The target is a putative translation initiation factor from Entamoeba, or possibly one domain of it: MAESAELITNNDQLVEESTISGKGSFIVHFRIQQRNGRKCVTTITGIPERYDADLILKHFKRTFNCNGSLQKSKDGEVEFKLSGDQRKAASNFFLAEGILLPENIKIHGF

The starting binder is a nanobody: EVQLVESGGGVVQPGGSLRLSCVASRITSSIGAMAWYRQTPGNQRDWLATIFRSFIPNYADSVKGRFTVSRDNAKNTVYLQMNSLRPEDTALYYCRDLYYDYWGQGTLVTVSS

Co-folded model of the target and the binder:
């Protein structure tokens, strides 16, 4: 089956890139909200429901030594809320675990 | 495109053990988070276990203590060790790549006396 891989690589790099970026792609948003002068909250949205959000939250609280909770929107989307600015630590966890690829990640500033 | 092939199913007596394998091919990097499911005729697929790339497992209550999920990242393979099998464990067993949301074709496990 080398022929199908070779055809994709040799003839249609743009098609291969479009296929990867256009199929099964999703964006997870990492946002920061300032609560008061020194404290902030990180929110994470867009994690597919097939991932165990409760297990991930438990890992974040232990590993980042922070508080956190899960919320569900009216549409059933799960939202993580973590104390402090956990955008880099959390995005790195998702990358290292193979839960997200760089193209799935959007980090927002203040 | 990732392809998943399950193997290791078969017929065993109650109380027996089986080890299932799921080999991922056509992957450009090591596999990420993977899960095992099972399905009986006329029913939905039931989640059994998830294993993250860091080897962190999670189990459904129905199999906790009897089933163990593990992985070999060098071989892009995930395993499900099933012990103390019961007739109600008879099902078609699937692995699922949780990032790409691909399923294998399944391997049949039959537990009967």
């Amino acid at each position: 089956m080398a022929e199908s891989a070779e055809l994709i690589t040799n003839n249609d790099q743009l098609v291969e890139e479009s296929t990867i970026s256009g199929k099964g792609s999703f964006i997870v948003h990492f946002r920061i909200q300032q609560r008061n002068g020194r404290k902030c909250v990180t929110t994470i949205t867009g994690i597919p429901e097939r991932y165990d959000a409760d297990l991930i939250l438990k890992h974040f609280k232990r590993t980042f030594n922070c508080n956190g909770s899960l919320q569900k929107s009216k549409d059933g989307e799960v939202e993580f809320k973590l104390s402090g600015d956990q955008r880099k630590a959390a995005s790195n966890f998702f990358l290292a675990e193979g839960i997200l690829l760089p193209e799935n990640i959007k980090i927002h500033g203040f | 495109e990732v392809q998943l092939v399950e193997s290791g199913g078969g017929v065993v007596q109650p109380g027996g053990s089986l080890r299932l394998s799921c080999v991922a091919s056509r992957i450009t990097s090591s596999i990420g988070a993977m899960a095992w499911y099972r399905q009986t005729p006329g029913n939905q697929r039931d989640w059994l276990a998830t294993i993250f790339r860091s080897f962190i497992p999670n189990y459904a209550d129905s199999v906790k203590g009897r089933f163990t999920v593990s992985r070999d990242n060098a071989k892009n393979t995930v395993y499900l060790q099933m012990n103390s099998l019961r007739p109600e464990d008879t099902a078609l067993y699937y692995c699922r790549d949780l990032y790409y949301d691909y399923w294998g074709q399944g391997t049949l496990v039959t537990v009967s006396s």

The site combines two target helices with nearby loops. The binder's CDR2 lies against target Leu55, Glu97 and Ile99, while CDR3 covers target Arg50, Tyr51 and Leu101. Numbering is sequential along each chain, and all substitutions are in the binder. Every structure and binding effect here is computed, not measured.

Trial 1 makes p.Arg96Lys in CDR3, where the arginine lies against target Arg50. Predicted binding drops sharply, and the starting design remains the template. No reliable pose emerges. Since the charge is kept, arginine's reach or flat guanidinium group may be what matters.

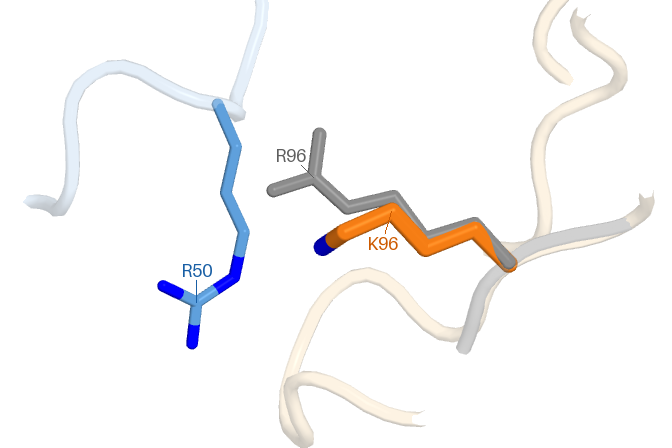
The p.Arg96Lys substitution beside target Arg50, with the old side chain gray, the new one orange and the target blue. The close-ups each come from a single predicted structure, whose polar contacts are dashed; some don't hold up in repeat predictions, and the text doesn't count them.

Trial 2, p.Ser54Ala/p.Asp101Glu, removes a hydroxyl bonded to target Glu97 and lengthens the acid salt-bridged to target Arg50. Versus the template, it is predicted to bind far worse. With no dependable model of the complex, neither substitution can be singled out.

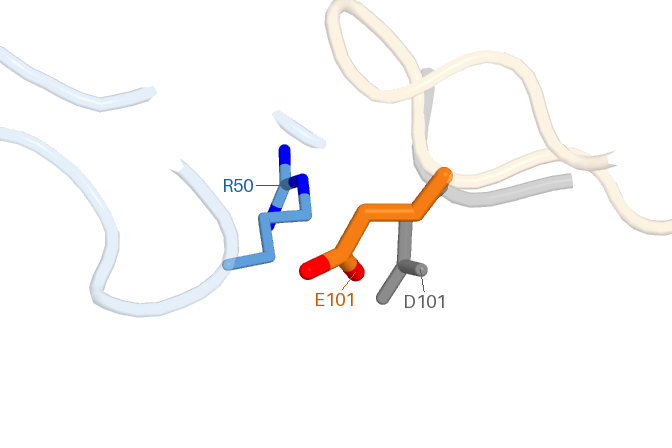
The p.Asp101Glu substitution beside target Arg50.

Trial 3 is p.Leu98Asn. The leucine rests on target Tyr51 and hydrogen-bonds through its backbone to target Arg50 and Tyr51. The computed outlook is strongly negative, with no settled pose. A polar amide is probably a poor replacement for hydrocarbon against that ring.

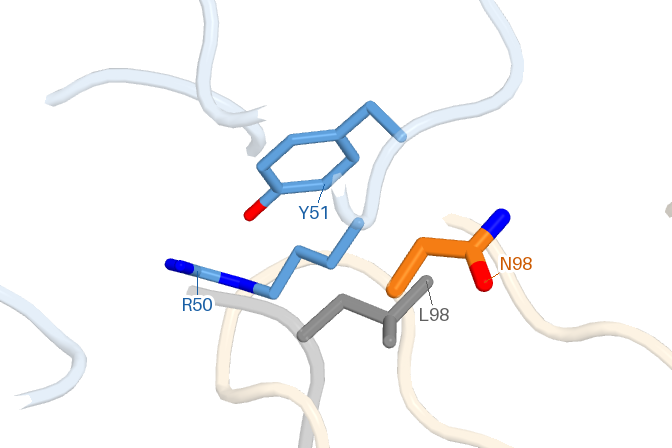
The p.Leu98Asn substitution with target Arg50 and Tyr51.

Trial 4, p.Arg26Ser/p.Asp101Gln, changes a CDR1 arginine that has no regular contact and neutralizes the partner of target Arg50. In the model this appears to impair binding severely, leaving the pose uncertain. Losing the salt bridge is a plausible cause, though not an isolated one.

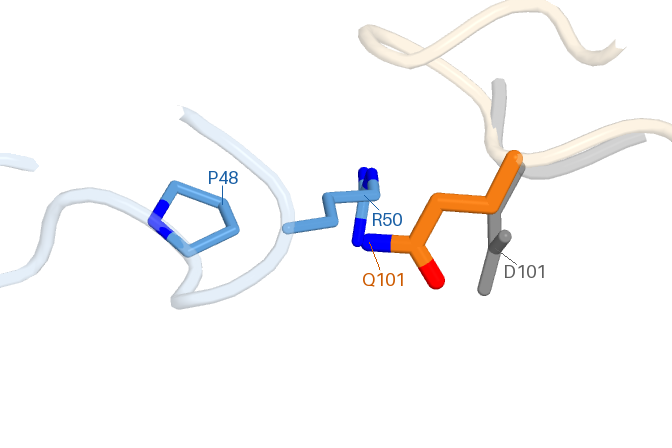
The p.Asp101Gln substitution with target Pro48 and Arg50.

Trial 5 is p.Phe52Met/p.Tyr99Pro. The phenylalanine touches target Glu97 and Ile99. The tyrosine touches target Phe26, Leu101 and Asn104, hydrogen-bonding to the last and, through its backbone, to target Arg50 and Tyr51. The variant is expected to bind better and becomes the template. Methionine keeps the same neighbors, proline keeps only Leu101, and binder Arg53 gains hydrogen bonds to the backbone of target Leu95 and Ala96. Proline may repay its lost contacts by stiffening CDR3, but either substitution could be responsible.

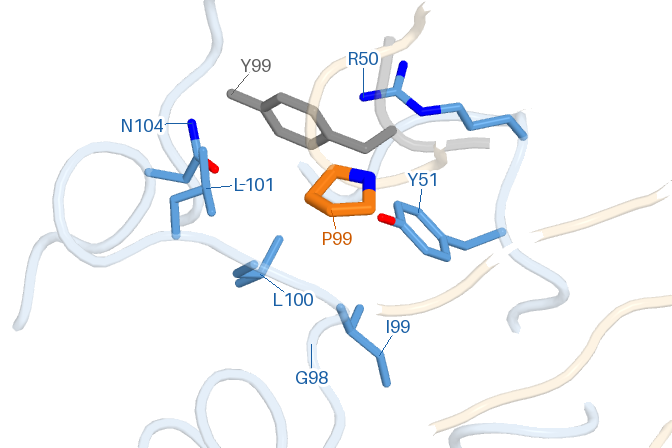
The p.Tyr99Pro substitution among target residues including Arg50, Tyr51, Leu101 and Asn104.

Trial 6, p.Met52Val/p.Pro99Ile, puts branched side chains at those same positions, facing target Glu97, Ile99 and Leu101. Predicted affinity declines. The packing persists and the isoleucine backbone bonds to target Arg50, but binder Arg53 loses its new hydrogen bonds, perhaps through altered loop geometry.

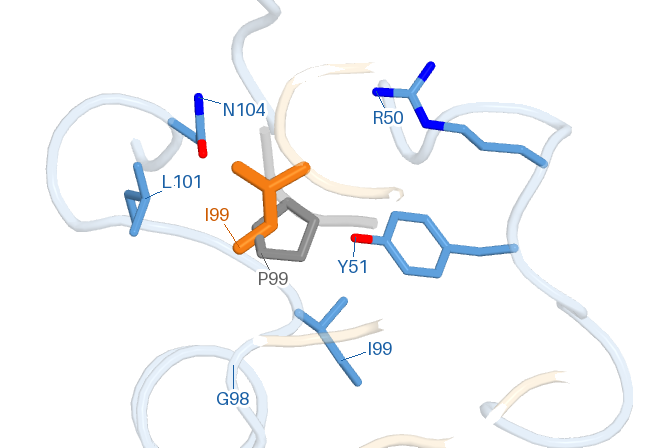
The p.Pro99Ile substitution among target residues including Arg50, Ile99 and Leu101.

Trial 7 is p.Ala33Gly/p.Ser54Asp/p.Leu98Pro/p.Tyr100His. In order, the old residues meet the target at the Gly98 backbone, Glu97, Arg50 with Tyr51, and Leu101. Modelled binding falls steeply, and the binder cannot be placed reliably. Aspartate may repel target Glu97, and proline, lacking an amide hydrogen, may disturb backbone bonding.

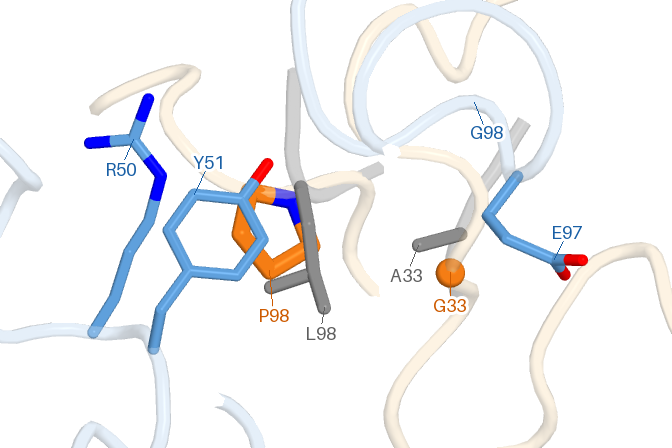
The p.Leu98Pro and p.Ala33Gly substitutions with target Arg50, Tyr51, Glu97 and Gly98.

Trial 8, p.Asp101Trp, changes only the acid paired with target Arg50. The variant is predicted to bind far worse than the template and finds no convincing pose. Lost charge, added bulk or both could explain it.

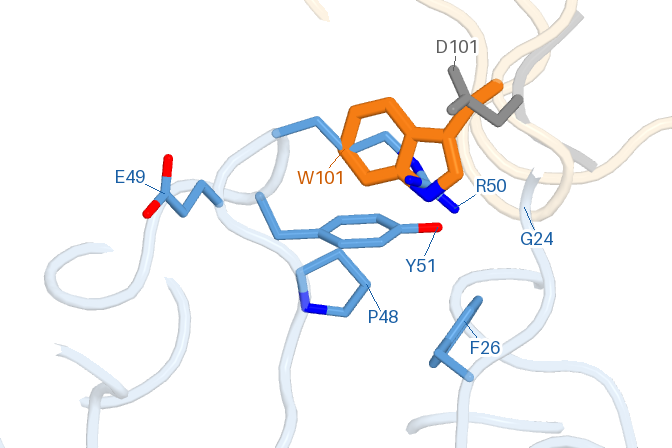
The p.Asp101Trp substitution among target residues including Phe26, Glu49 and Arg50.

Trial 9 changes CDR2 with p.Met52Tyr/p.Ser54Ala/p.Pro57Ala/p.Asn58Ser. The methionine touches target Glu97 and Ile99, the serine bonds to that Glu97, the proline has no regular partner, and the asparagine bonds to target Asp52 and touches target Leu55. The predicted outlook is positive, and all four enter the template. Tyrosine now lies against target Tyr51 and Ile99, while binder Ala54 keeps the backbone bond to Glu97. Binder Ser58 only grazes target Leu55, which binder Phe55 now contacts. Better aromatic packing may contribute, and the hydroxyl at binder position 54 seems dispensable here.

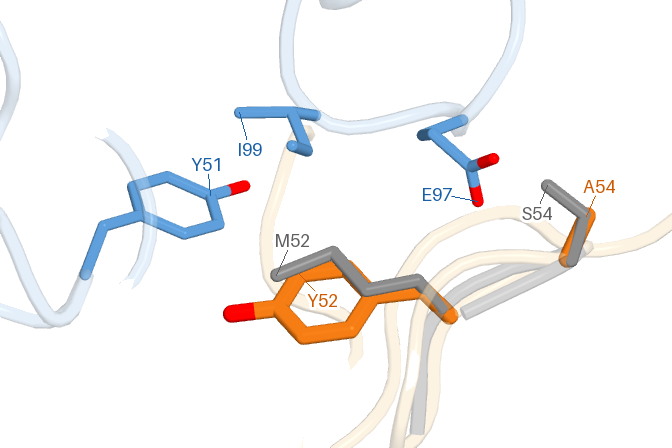
The p.Met52Tyr and p.Ser54Ala substitutions with target Tyr51, Glu97 and Ile99.

Trial 10, p.Phe55Tyr, adds a hydroxyl to a ring nestled among target Leu55, His59, Phe93 and Glu97. This appears to impair modelled binding. The pose shifts and the ring loses steady contact, while binder Arg53 loses its backbone bond to target Glu97. That largely nonpolar niche may not accommodate a hydroxyl.

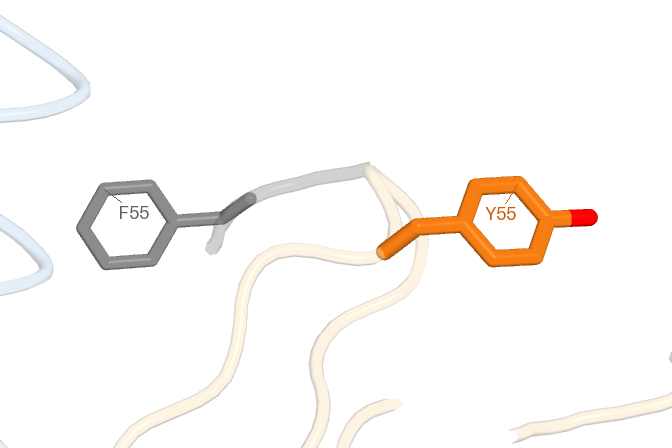
The p.Phe55Tyr substitution, with no target residue near enough to draw.

Trial 11 makes p.Gly32Gln in CDR1, where the glycine just brushes target Glu97 and Gly98. The variant is expected to bind much worse. Glutamine reaches target Gly98 and Leu101, but the binder shifts and its Arg53 releases target Leu95 and Ala96. There is probably little room for a long side chain.

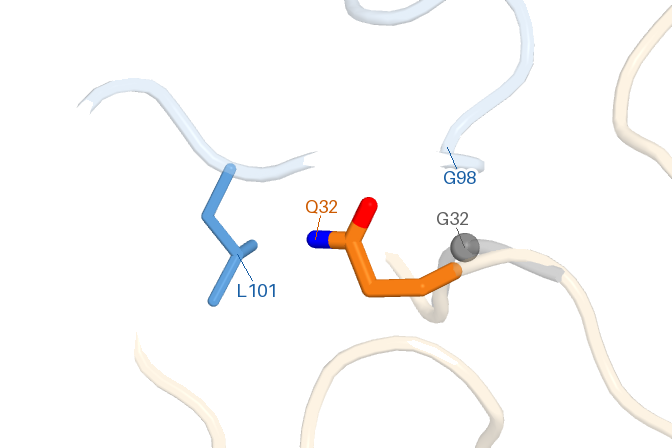
The p.Gly32Gln substitution with target Gly98 and Leu101.

Trial 12, p.Ala33Asn, replaces a residue that touches target Ile99 and shares a backbone hydrogen bond with target Gly98. Computed affinity declines. The binder docks differently, with asparagine bonded to the backbone of target Glu97. A polar group may suit the isoleucine surface less well than a methyl does.

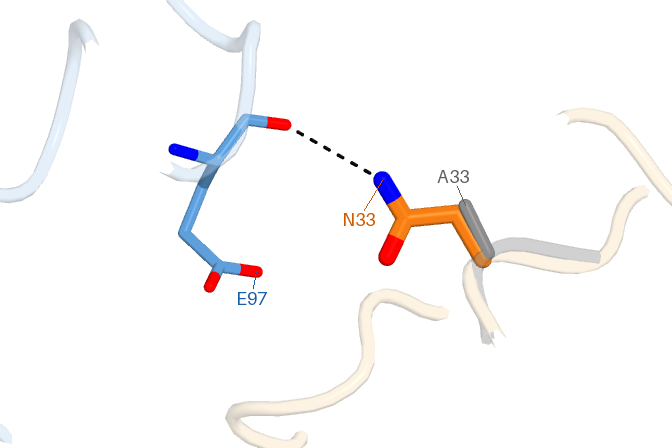
The p.Ala33Asn substitution beside target Glu97.

Trial 13, p.Tyr100Asp/p.Asp101Gly, removes the ring on target Leu101 and the salt bridge to target Arg50. Predicted binding drops. Neither new residue holds a contact, and in the shifted pose binder Ala33 loses its partners too, suggesting that CDR3 helps seat CDR1.

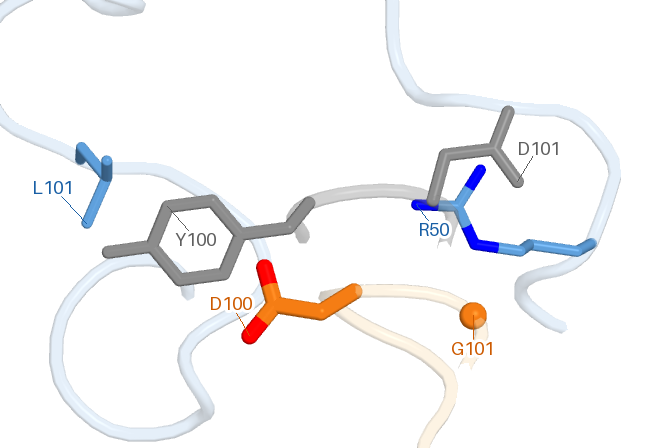
The p.Tyr100Asp and p.Asp101Gly substitutions with target Arg50 and Leu101.

Trial 14, p.Leu98Phe/p.Pro99Glu/p.Tyr100Arg/p.Asp101Glu, rewrites the stretch covering target Arg50, Tyr51 and Leu101. Against the template, it is computed to bind far worse. The binder adopts another pose, with none of the four steadily engaged. Charges may be ill suited beside that leucine, although the effects cannot be separated.

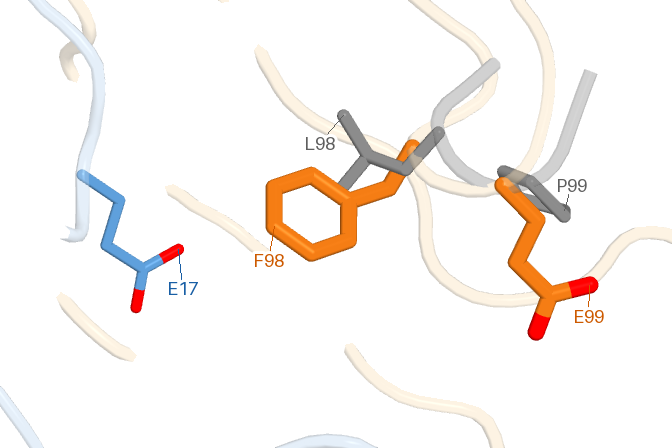
The p.Pro99Glu and p.Leu98Phe substitutions with target Glu17.

Trial 15 is p.Arg96Gly/p.Leu98Ile. Both old residues touch target Arg50, the arginine despite its like charge, and the leucine also meets target Tyr51. The predicted outlook is strongly negative. The pose changes and both positions disengage, so any relief from repulsion is probably outweighed by lost packing or loop support.

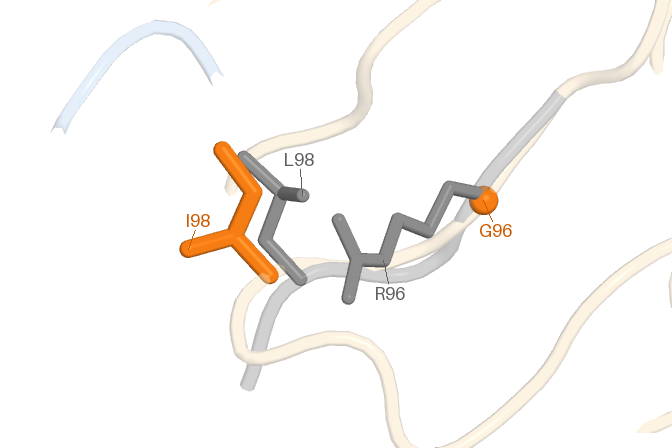
The p.Leu98Ile and p.Arg96Gly substitutions, with no target residue near enough to draw.

Trial 16, p.Tyr100Phe, takes the hydroxyl off the ring resting on target Leu101. This appears to weaken predicted binding. The ring keeps its contact, while binder Ala33 parts from target Ile99. The contacts do not explain why the hydroxyl matters.

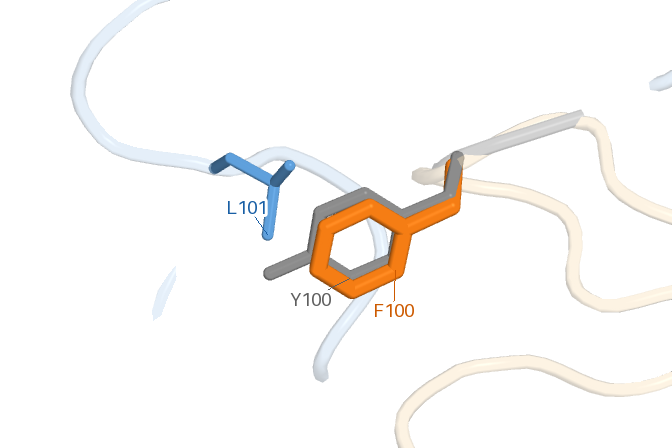
The p.Tyr100Phe substitution beside target Leu101.

Trial 17 is p.Arg53Phe/p.Phe55Ile/p.Pro99Lys/p.Asp101Ile. The arginine bonds to the target helix end at Leu95 to Glu97, the phenylalanine occupies the niche by target Phe93, and the other two meet target Leu101 and Arg50. The variant is expected to bind far worse, and no trustworthy pose results. Replacing two polar anchors with hydrocarbon is a plausible cause.

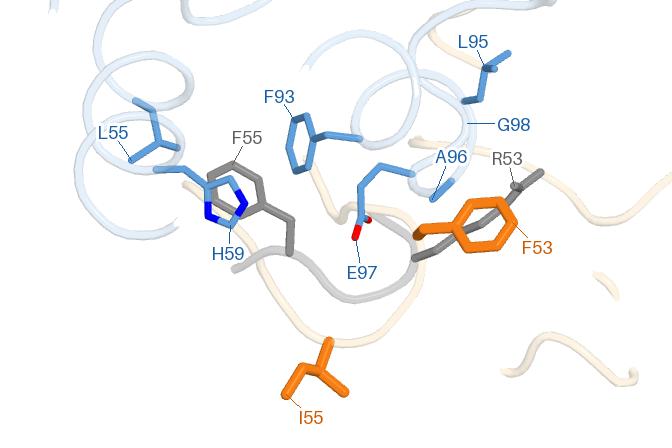
The p.Arg53Phe and p.Phe55Ile substitutions among target residues including Phe93, Leu95, Ala96 and Glu97.

Trial 18, p.Ala33Pro, replaces the alanine that bonds to target Gly98 and touches target Ile99. Predicted affinity improves, and this becomes the template. Proline gives up the hydrogen bond but lies against target Tyr51 and Ile99. The pose shifts, moving binder Tyr52 from target Tyr51 onto target Leu55 and Ile56, with a hydrogen bond to the backbone of target Asp52. Binder Arg53 releases target Leu95 and Ala96. The new nonpolar packing probably outweighs these losses, which also fits asparagine faring worse here.

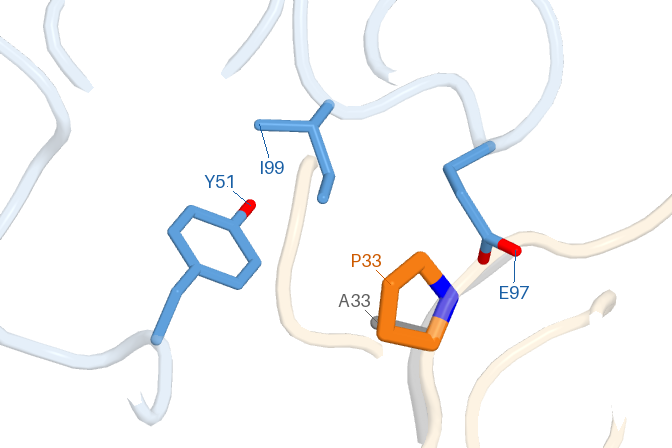
The p.Ala33Pro substitution with target Tyr51, Glu97 and Ile99.

Trial 19 is p.Pro33Ala/p.Tyr52Leu/p.Phe55Gly/p.Pro99Arg. The first two old residues make the contacts just described, the phenylalanine now has no regular partner, and binder Pro99 touches target Ile20 and Gly98 and shares a backbone bond with target Ser21. Modelled binding drops. Alanine regains its bond to target Gly98, leucine touches target Leu55, Ile56 and His59 without tyrosine's hydrogen bond, and arginine lies along target Gly98 to Leu101. Binder Tyr100 leaves target Thr19 and Ile20, which may account for part of the cost.

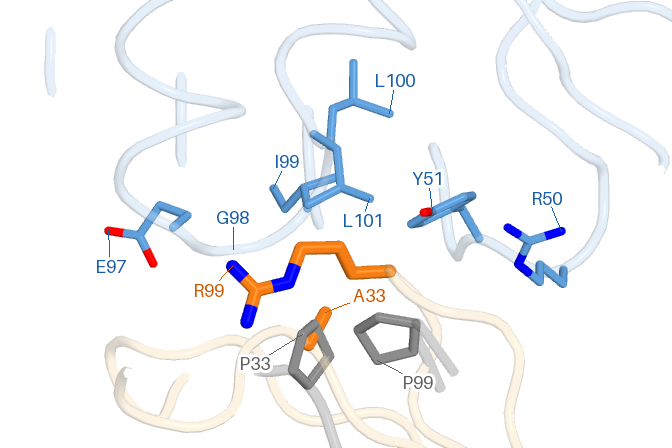
The p.Pro99Arg and p.Pro33Ala substitutions among target residues including Tyr51, Gly98, Ile99 and Leu101.

The best design comes from trial 18 and carries p.Ala33Pro/p.Phe52Tyr/p.Ser54Ala/p.Pro57Ala/p.Asn58Ser/p.Tyr99Pro. It is predicted to bind far better than the start, with a confidently modelled interface.

Its sequence is: EVQLVESGGGVVQPGGSLRLSCVASRITSSIGPMAWYRQTPGNQRDWLATIYRAFIASYADSVKGRFTVSRDNAKNTVYLQMNSLRPEDTALYYCRDLPYDYWGQGTLVTVSS

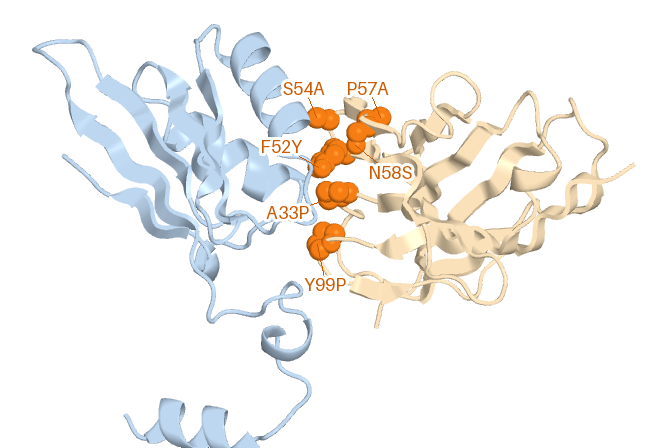
The whole final complex, with the target pale blue, the binder pale orange and side chains that differ from the start as orange spheres.

The predictions favor a binder that covers the nonpolar surface of target Tyr51, Leu55, Ile56 and Ile99. On the binder, that means a compact proline at 33, a tyrosine that both packs and hydrogen-bonds at 52, and aliphatic side chains at 56 and 98. The backbone of binder Arg53 and Ala54 holds target Glu97, and binder Ser58 bonds to target Asp52. In CDR3, proline at 99 and tyrosine at 100 meet target Ser18 to Ser21.

The predictions also favor keeping binder Arg96 and Asp101: neither is a steady contact in the final pose, but every variant that changes either fares worse. They argue against a long side chain at binder position 32, a polar amide at 33 or 98 and, at least in the earlier pose, adding a hydroxyl at 55 or removing the one at 100.